# Exploring an antibody interface with 5-hydroxyisourate hydrolase

The target is 5-hydroxyisourate hydrolase from Actinomycetes: MSAVTTHVLDAAQGAPAAGVAVRLETADGTPLADGTPAATGRTDDDGRCRDLGPDRLDAGDYRLTFDTGEYFDQQGTPTFYPQVSITFRIADPGQHHHVPLLLSPFAYSTYRGS

The starting antibody Fv, with VH and VL each numbered sequentially: VH: QVQLQESGPGLVKPSETLSLTCTVSGGPIDLGFQAWGWIRQPPGKGLEWIGSILLEGLLLYNPSLKSRVTISVDTSKNQFSLKMNSMTAADTAVYYCARADFKSKKKKEEPTGGALAYWGQGTLVTVSS VL: QSALTQPPSVSGAPGQRVAISCTGSSANIGAGSYVHWYQQLPRTAPKLLIYGKDKRPSGVPDRFSGSQSGTSASLVITGLQPEDEADYFCQSLDAYTLAWVFGTGTKVTVL

Co-folded model of the target and the binder:
Amino acid sequence: MSAVTTHVLDAAQGAPAAGVAVRLETADGTPLADGTPAATGRTDDDGRCRDLGPDRLDAGDYRLTFDTGEYFDQQGTPTFYPQVSITFRIADPGQHHHVPLLLSPFAYSTYRGS
Amino acid sequence: QVQLQESGPGLVKPSETLSLTCTVSGGPIDLGFQAWGWIRQPPGKGLEWIGSILLEGLLLYNPSLKSRVTISVDTSKNQFSLKMNSMTAADTAVYYCARADFKSKKKKEEPTGGALAYWGQGTLVTVSS
Amino acid sequence: QSALTQPPSVSGAPGQRVAISCTGSSANIGAGSYVHWYQQLPRTAPKLLIYGKDKRPSGVPDRFSGSQSGTSASLVITGLQPEDEADYFCQSLDAYTLAWVFGTGTKVTVL
Repeated sequence: MSAVTTHVLDAAQGAPAAGVAVRLETADGTPLADGTPAATGRTDDDGRCRDLGPDRLDAGDYRLTFDTGEYFDQQGTPTFYPQVSITFRIADPGQHHHVPLLLSPFAYSTYRGS
Repeated sequence: QVQLQESGPGLVKPSETLSLTCTVSGGPIDLGFQAWGWIRQPPGKGLEWIGSILLEGLLLYNPSLKSRVTISVDTSKNQFSLKMNSMTAADTAVYYCARADFKSKKKKEEPTGGALAYWGQGTLVTVSS
Repeated sequence: QSALTQPPSVSGAPGQRVAISCTGSSANIGAGSYVHWYQQLPRTAPKLLIYGKDKRPSGVPDRFSGSQSGTSASLVITGLQPEDEADYFCQSLDAYTLAWVFGTGTKVTVL
């Protein structure tokens, strides 16, 4: 199980946001613990991205980036956000880090999930 | 079949705290794809959303009530609860618990899209001295 | 946050067609949030009547239909029956806050 997972809800549709491209990187641009520069994925039909990089990450700062503009363009929905980036801190590498996104065309929110 | 049942006092004195519980049977509380919330209806009036919980624990509250409201979930008892402080006569209403689904789990014809398919029967709460 | 606007009442004779409008804003219906409709008989909980703008749950007669366009939605009842006399509410999500936004309610009277 990846150390970082996400779940995207489309607040306009009241449904999971499927097919959203997601990227995980260190905040400073150094490689992830597995040596790759970034982990990439897309949200599934549940709006989840469960396979996003290594199962363990070092303590430090990281960034998730969601290609939300592409997602809304496919629906013909105008959005203020061509993408959304969330910078977060891993303090305890032994813990799982769930970073969900509530996505609207002109607002978003995130919180540390479980 | 999923069923929701409100329980709590029918009478609350002014300035006291209302405490209501919604007991869920026929299926577990699943915060990943369900929203669970409280709605009230003053006699002869419309429906007012109080607050809800979804997305693995995200709490959302009506801004006009936010300072006095707490919603919590006890998954081990399959219940969720409402506390509302500083009750006044204006808070007299029928209180409902309800569930909305954001995804159908492969069942045909189950409502999705955030529709409120499951409601409790409602409990009248009167605020009177 | 604003309620969705509905007419306070509509009426019709048995067998006739009535329509109930539901008007929102760019933050809800206008953002593409689906509208749902509820029927509330006296002293009962609301019951889901239409979801996802135009879908009927099992057990809801096909004389009830819904539609949605722009910032508005409509519930249509054809072949009006005496038992359709009730309050009807629309509802959607606020696309920015996820608030449950209810309509002001419409009393349908069967003449």

All structures and effects described here come from computation, not from experiment.

## CDR-H2 and the surrounding loops

The first mutant combines VH Leu55 to Ile, VH Glu56 to Thr and VL Ser33 to Trp, and it scores below the starting design. Originally, VH Leu55 rests against target Leu9 and Leu102, VH Glu56 forms a salt bridge with target Arg48, and VL Ser33 grazes target Ala11 and Ala12. Threonine cannot supply that negative charge, but the mutant has no reliable modelled position on the target, so the cause remains open.

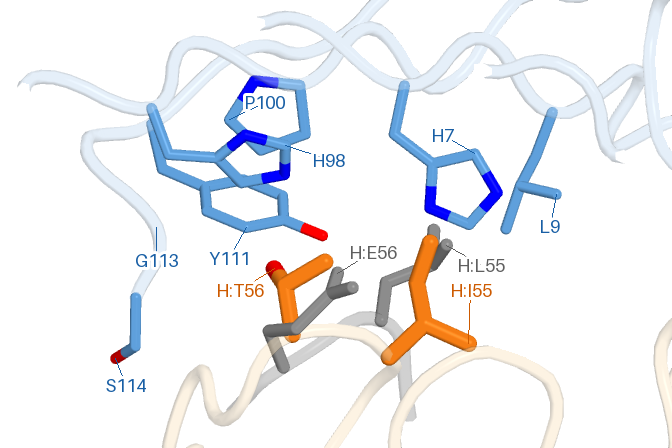
VH Glu56 to Thr and Leu55 to Ile, with old side chains gray, new ones orange, and target residues including His7, Leu9 and Tyr111 blue. Only one of the repeated predictions is pictured each time, with dashes for its possible hydrogen bonds; a bond that most other predictions lack is treated as absent in the text.

Changing VH Gly32 to Ala, VH Leu54 to Pro and VL Ala95 to Phe is predicted to be very harmful. The original VH residues only brush the target, while VL Ala95 sits against target Ala12. Proline might distort CDR-H2, or phenylalanine might crowd a small space, but the predicted complex is again too uncertain to tell.

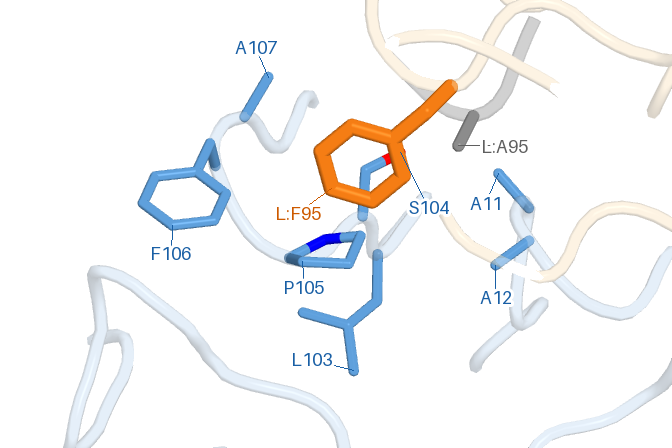
VL Ala95 to Phe, overlaid on the earlier design's pose near target Ala11, Ala12 and Leu103 through Ala107.

## CDR-H3 and CDR-H2 at target Gly14 and Tyr111

VH Gly113 to Ser leaves the modelled interaction about the same. Glycine skims target Gln13 and Gly14, whereas serine makes a hydrogen bond to the Gln13 backbone. That bond alone seems to add little, and the starting design stays.

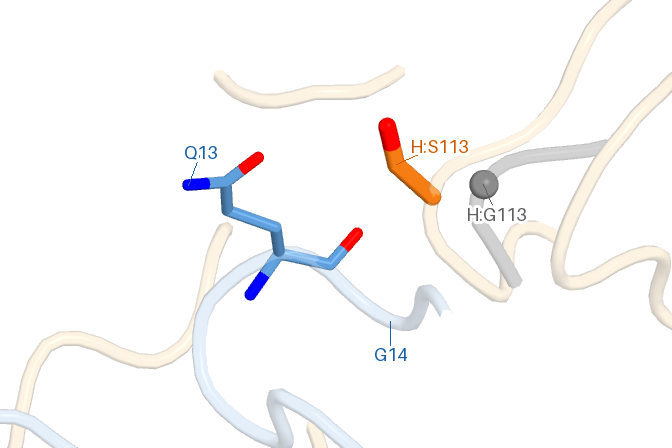
VH Gly113 to Ser beside target Gln13 and Gly14.

With VH Leu58 to Arg and VH Gly113 to Asn, the modelled interaction gets much stronger. VH Asn113 bonds to the backbone of target Gln13 and adds a main-chain hydrogen bond with target Gly14. VH Arg58 keeps leucine's contact with target Tyr111 and also reaches target Leu102. Nearby, VH Glu56 settles against target His7 and His98, hydrogen bonding to the latter. Asparagine's amide is a natural partner for exposed loop backbone, though this mutant cannot divide the credit. Both replacements enter the best design so far.

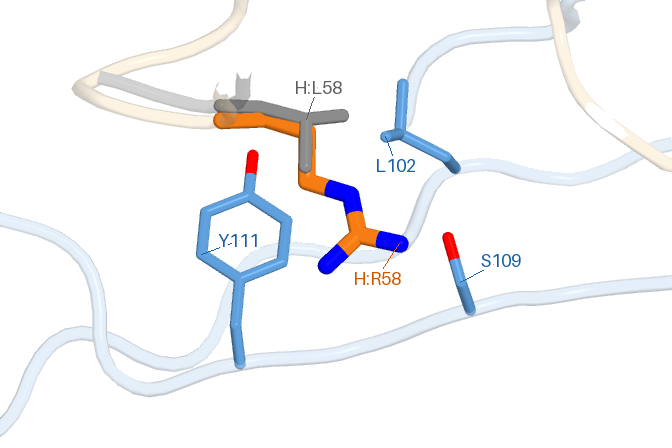
VH Leu58 to Arg near target Leu102, Ser109 and Tyr111.

On that background, VH Leu54 to Asp with VH Gly114 to Thr is computed to be strongly unfavorable. VH Leu54 lies at the fringe of target Leu9, Leu102 and Tyr111, where aspartate finds no lasting contact. Threonine presses closer to target Gly14 than glycine does, and the antibody shifts. New hydrogen bonds form to target Tyr111, but VH Phe33 leaves target His7 and Pro16, and VH Leu55 also loses His7. Either a charge beside a hydrophobic patch or extra bulk in CDR-H3 could be responsible.

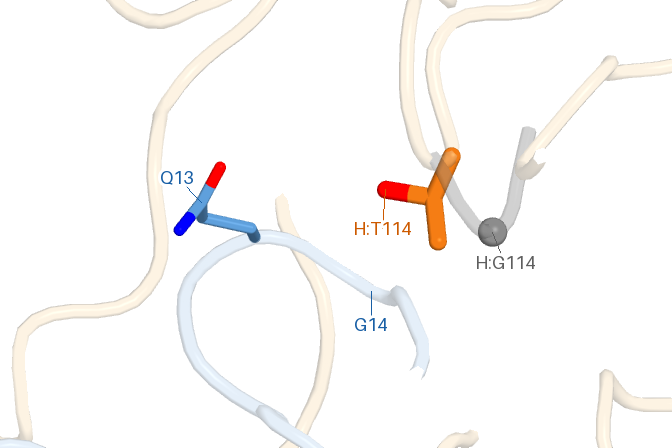
VH Gly114 to Thr beside target Gln13 and Gly14.

## CDR-H1 and the length of CDR-H3

VH Phe33 to Asn is predicted to be harmless, with no clear gain either. The ring lies against target His7, Pro16 and Asp46, while asparagine makes no consistent contact. The ring therefore appears less important than it looks, although it stays in the design.

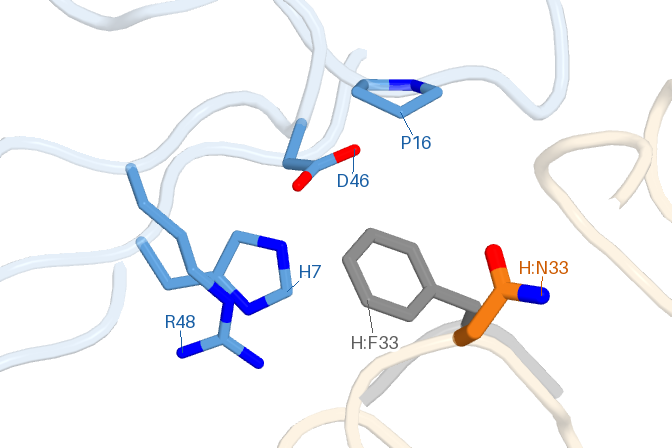
VH Phe33 to Asn near target His7, Pro16, Asp46 and Arg48.

VH Lys108 to Pro makes the antibody less likely to bind, by the model. Neither residue holds a contact with the target, yet VH Phe33 and Glu56 lose their packing against target His7, and Glu56 loses its hydrogen bond to target His98. Proline restricts the backbone, so the effect may travel through the shape of the loop.

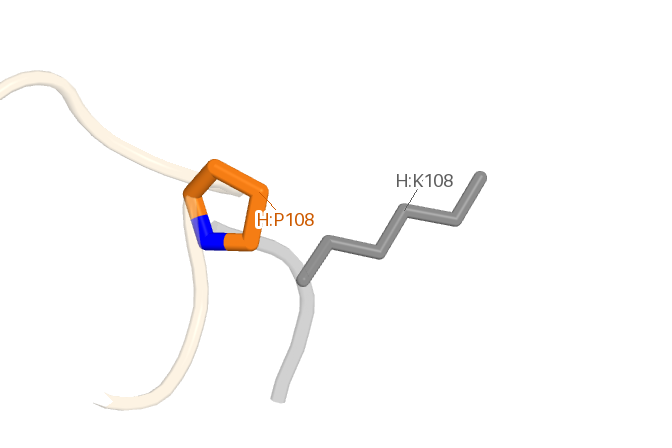
VH Lys108 to Pro, with the old binder overlaid on the new pose and no target residue near enough to draw.

A mutant carrying VH Arg58 to Lys, VH Phe102 to Leu and VH Asn113 to Met scores far below the best design so far. Lysine retains target Tyr111 but loses target Leu102, and leucine preserves phenylalanine's contacts with target Leu9 and Gly14. Methionine gives up the hydrogen bonds to target Gln13 and Gly14. Those bonds are a plausible part of the loss, but VH Glu56 also parts from target His98, and VH Lys103 from target Pro16.

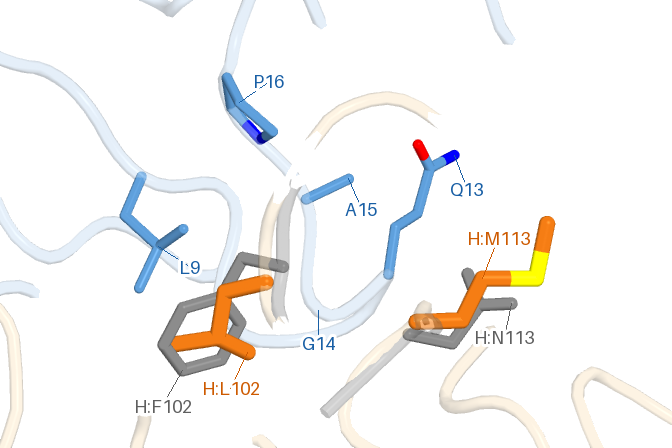
VH Phe102 to Leu and Asn113 to Met, with target Leu9 and Gln13 through Pro16.

When the only replacement is VH Asn113 to Tyr, the modelled interaction gets weaker. Tyrosine merely grazes target Gln13 and Gly14, and the bond between VH Glu56 and target His98 disappears too. This isolates VH position 113, and suggests that the target loop is better served by a compact hydrogen-bonding residue than by a large ring.

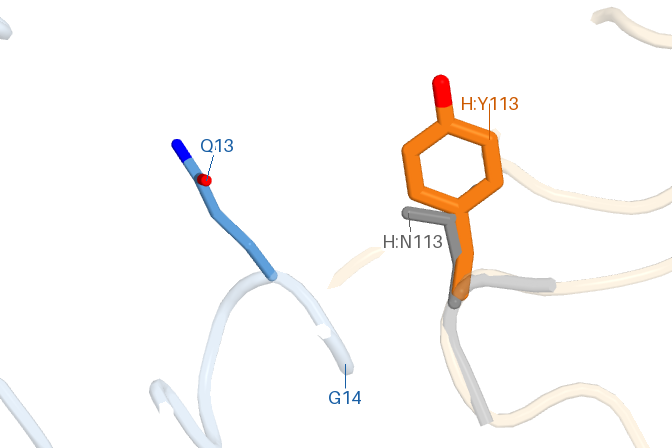
VH Asn113 to Tyr beside target Gln13 and Gly14.

## CDR-L3 and the patch around target Leu9

VL Leu93 to Met is predicted to be harmful. Leucine nestles against target Ala11, which methionine hardly reaches. The branched side chain probably fits this small nonpolar spot better than a flexible, linear one.

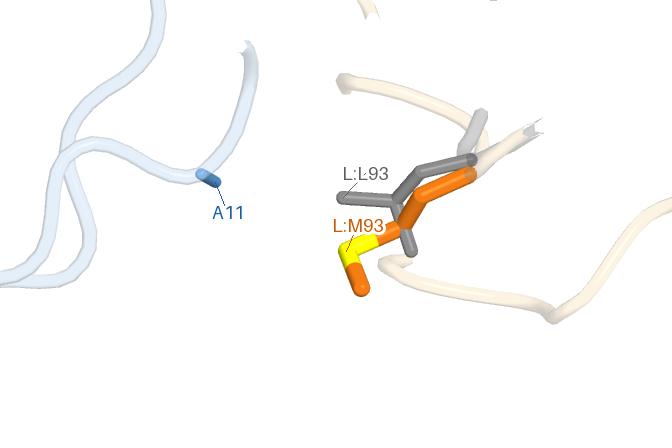
VL Leu93 to Met next to target Ala11.

Pairing VH Leu54 to Lys with VH Leu55 to Ile leaves the antibody much less likely to bind, by the model. In the best design so far, VH Leu54 is peripheral, but VH Leu55 lies among target His7, Leu9, Pro100, Leu102 and Tyr111, with a backbone hydrogen bond to that tyrosine. The mutant cannot be placed with confidence, like the earlier one containing VH Ile55. Branching next to the backbone may fit poorly here, though isoleucine is never tested alone and lysine's charge could also matter.

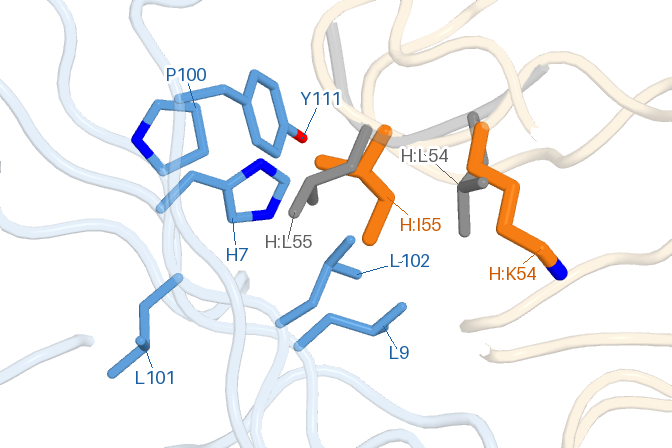
VH Leu55 to Ile and Leu54 to Lys, overlaid on the earlier design's pose near target His7, Leu9, Pro100 through Leu102, and Tyr111.

Together, VH Phe33 to Asp, VH Leu55 to Ala and VL Leu93 to Trp are computed to be highly unfavorable. Aspartate loses the phenylalanine contacts, and alanine keeps only the backbone bond to target Tyr111. Tryptophan covers target Ala11 and Ala12 and bonds to target Ser104, but VL Tyr96 and Leu98 lose target Ala107 and Leu102, respectively. Since asparagine is tolerated at VH position 33, the missing VH Leu55 side chain is a likelier cause than the missing ring. The new charge and tryptophan's bulk may contribute as well.

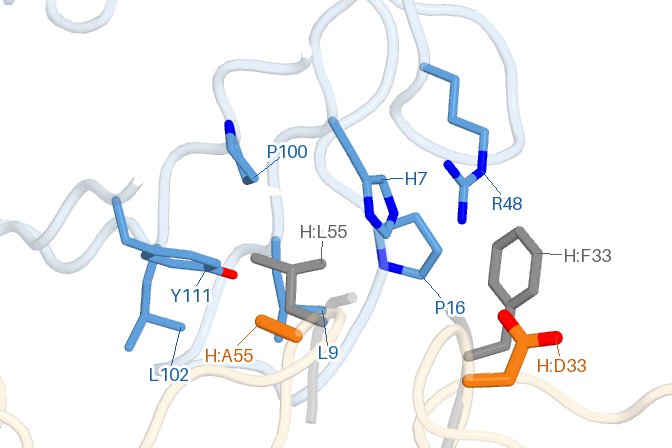
VH Leu55 to Ala and Phe33 to Asp, with target residues including His7, Leu9, Pro16 and Leu102.

## Along target Leu102 to Tyr111

The next mutant changes VH Arg58 to Leu, VH Phe102 to Met and VH Lys108 to Pro, and it scores above the best design so far. The restored leucine lies against target Leu102, Ser109 and Tyr111, with a backbone bond to the tyrosine. Methionine keeps target Gly14 and trades target Leu9 for Ala15, while proline has no stable contact.

CDR-H2 seems to settle differently: VH Leu54 gains target Leu102, VH Leu55 gains target Leu101, and the VH Glu56 backbone bonds to target Tyr111. This may outweigh VH Glu56 losing target His98 and VL Tyr96 losing target Ala107. Proline alone was predicted to be harmful, so either its effect depends on context or the other replacements compensate. All three are carried forward.

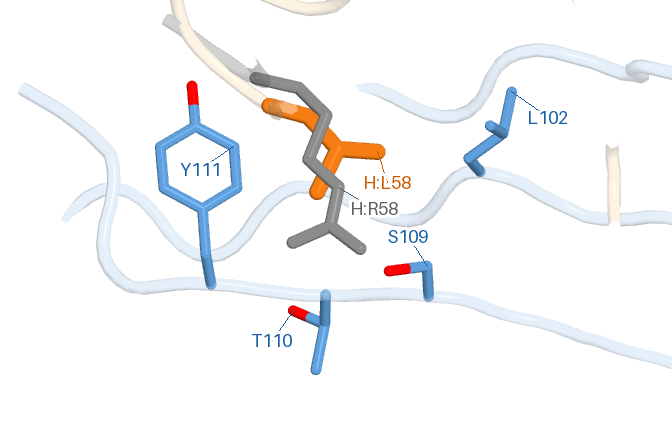
VH Arg58 to Leu near target Leu102, Ser109, Thr110 and Tyr111.

VH Leu58 to Trp with VL Tyr96 to Trp weakens the modelled interaction. VH Trp58 spreads onto target Pro100, Leu101 and Thr110 and bonds to target Ser109, but lacks leucine's backbone bond to target Tyr111. VL Trp96 meets target Phe106, as tyrosine does. Meanwhile, VH Leu55 loses target Leu101 and VH Glu56 loses its packing against target His7, so the larger VH ring may gain contacts at its neighbors' expense.

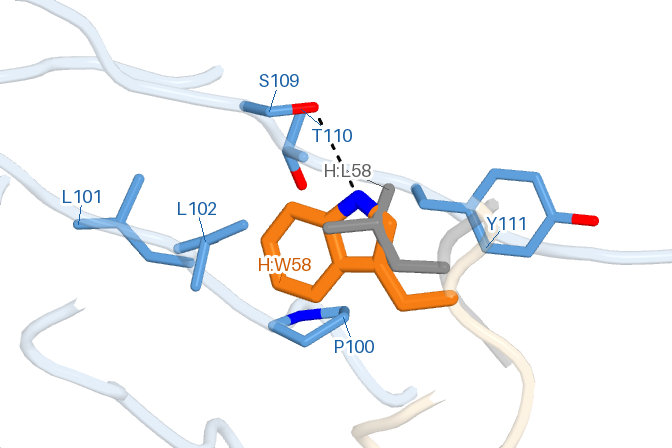
VH Leu58 to Trp, with target Pro100 through Leu102 and Ser109 through Tyr111.

VL Trp100 to Tyr is predicted to be helpful and is kept. Neither ring consistently touches the target. VH Leu60 gains contact with target Leu102, while VH Gly114 loses a main-chain bond with target Gly14. An adjustment within the antibody is possible, but the contacts do not explain the gain.

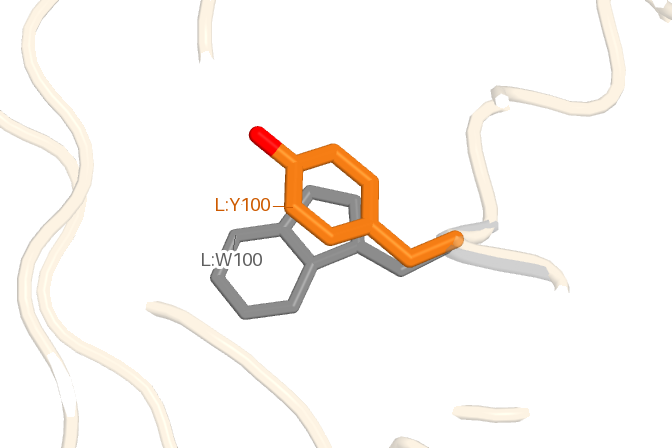
VL Trp100 to Tyr, with no target residue near enough to draw.

## The whole interface

The best design overall is: VH: QVQLQESGPGLVKPSETLSLTCTVSGGPIDLGFQAWGWIRQPPGKGLEWIGSILLEGLLLYNPSLKSRVTISVDTSKNQFSLKMNSMTAADTAVYYCARADMKSKKKPEEPTNGALAYWGQGTLVTVSS VL: QSALTQPPSVSGAPGQRVAISCTGSSANIGAGSYVHWYQQLPRTAPKLLIYGKDKRPSGVPDRFSGSQSGTSASLVITGLQPEDEADYFCQSLDAYTLAYVFGTGTKVTVL

It differs from the start by VH Phe102 to Met, VH Lys108 to Pro, VH Gly113 to Asn and VL Trp100 to Tyr. By the model, it is far more likely to bind than the starting design, and its interface is predicted with confidence.

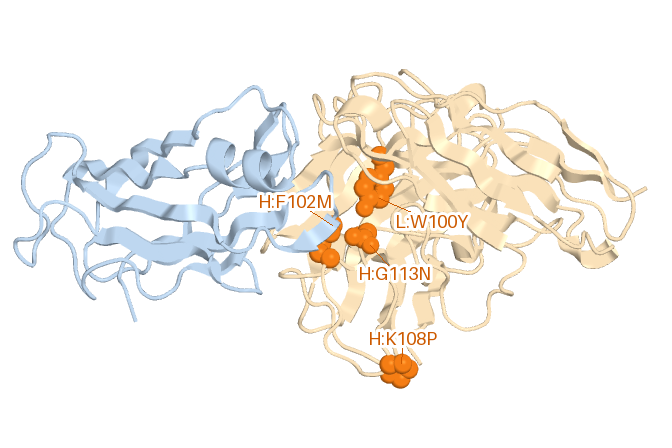
The final complex, with the target pale blue, the binder pale orange and side chains that differ from the start as orange spheres.

The predictions favor a hydrophobic CDR-H2, with leucines at VH positions 54, 55, 58 and 60 gathered around target Leu102 and the loop's backbone bonded to target Tyr111. Arginine is also workable at VH position 58. Alongside, VH Glu56 and Lys103 pair with the opposite charges of target Arg48 and Asp46.

At target Gln13 and Gly14, the preferred partner is VH Asn113, which hydrogen bonds to their backbone. In VL, the model favors leucine at position 93 against target Ala11 and tyrosine over tryptophan at position 100, while VL Ala95, Tyr96 and Leu98 line the region around target Phe106 and Ala107.

The predictions argue against long or aromatic side chains at VH position 113. On evidence from combined replacements only, they also discourage charge or proline at VH position 54, isoleucine or alanine at 55, and tryptophan at 58, even though that ring touches more of the target.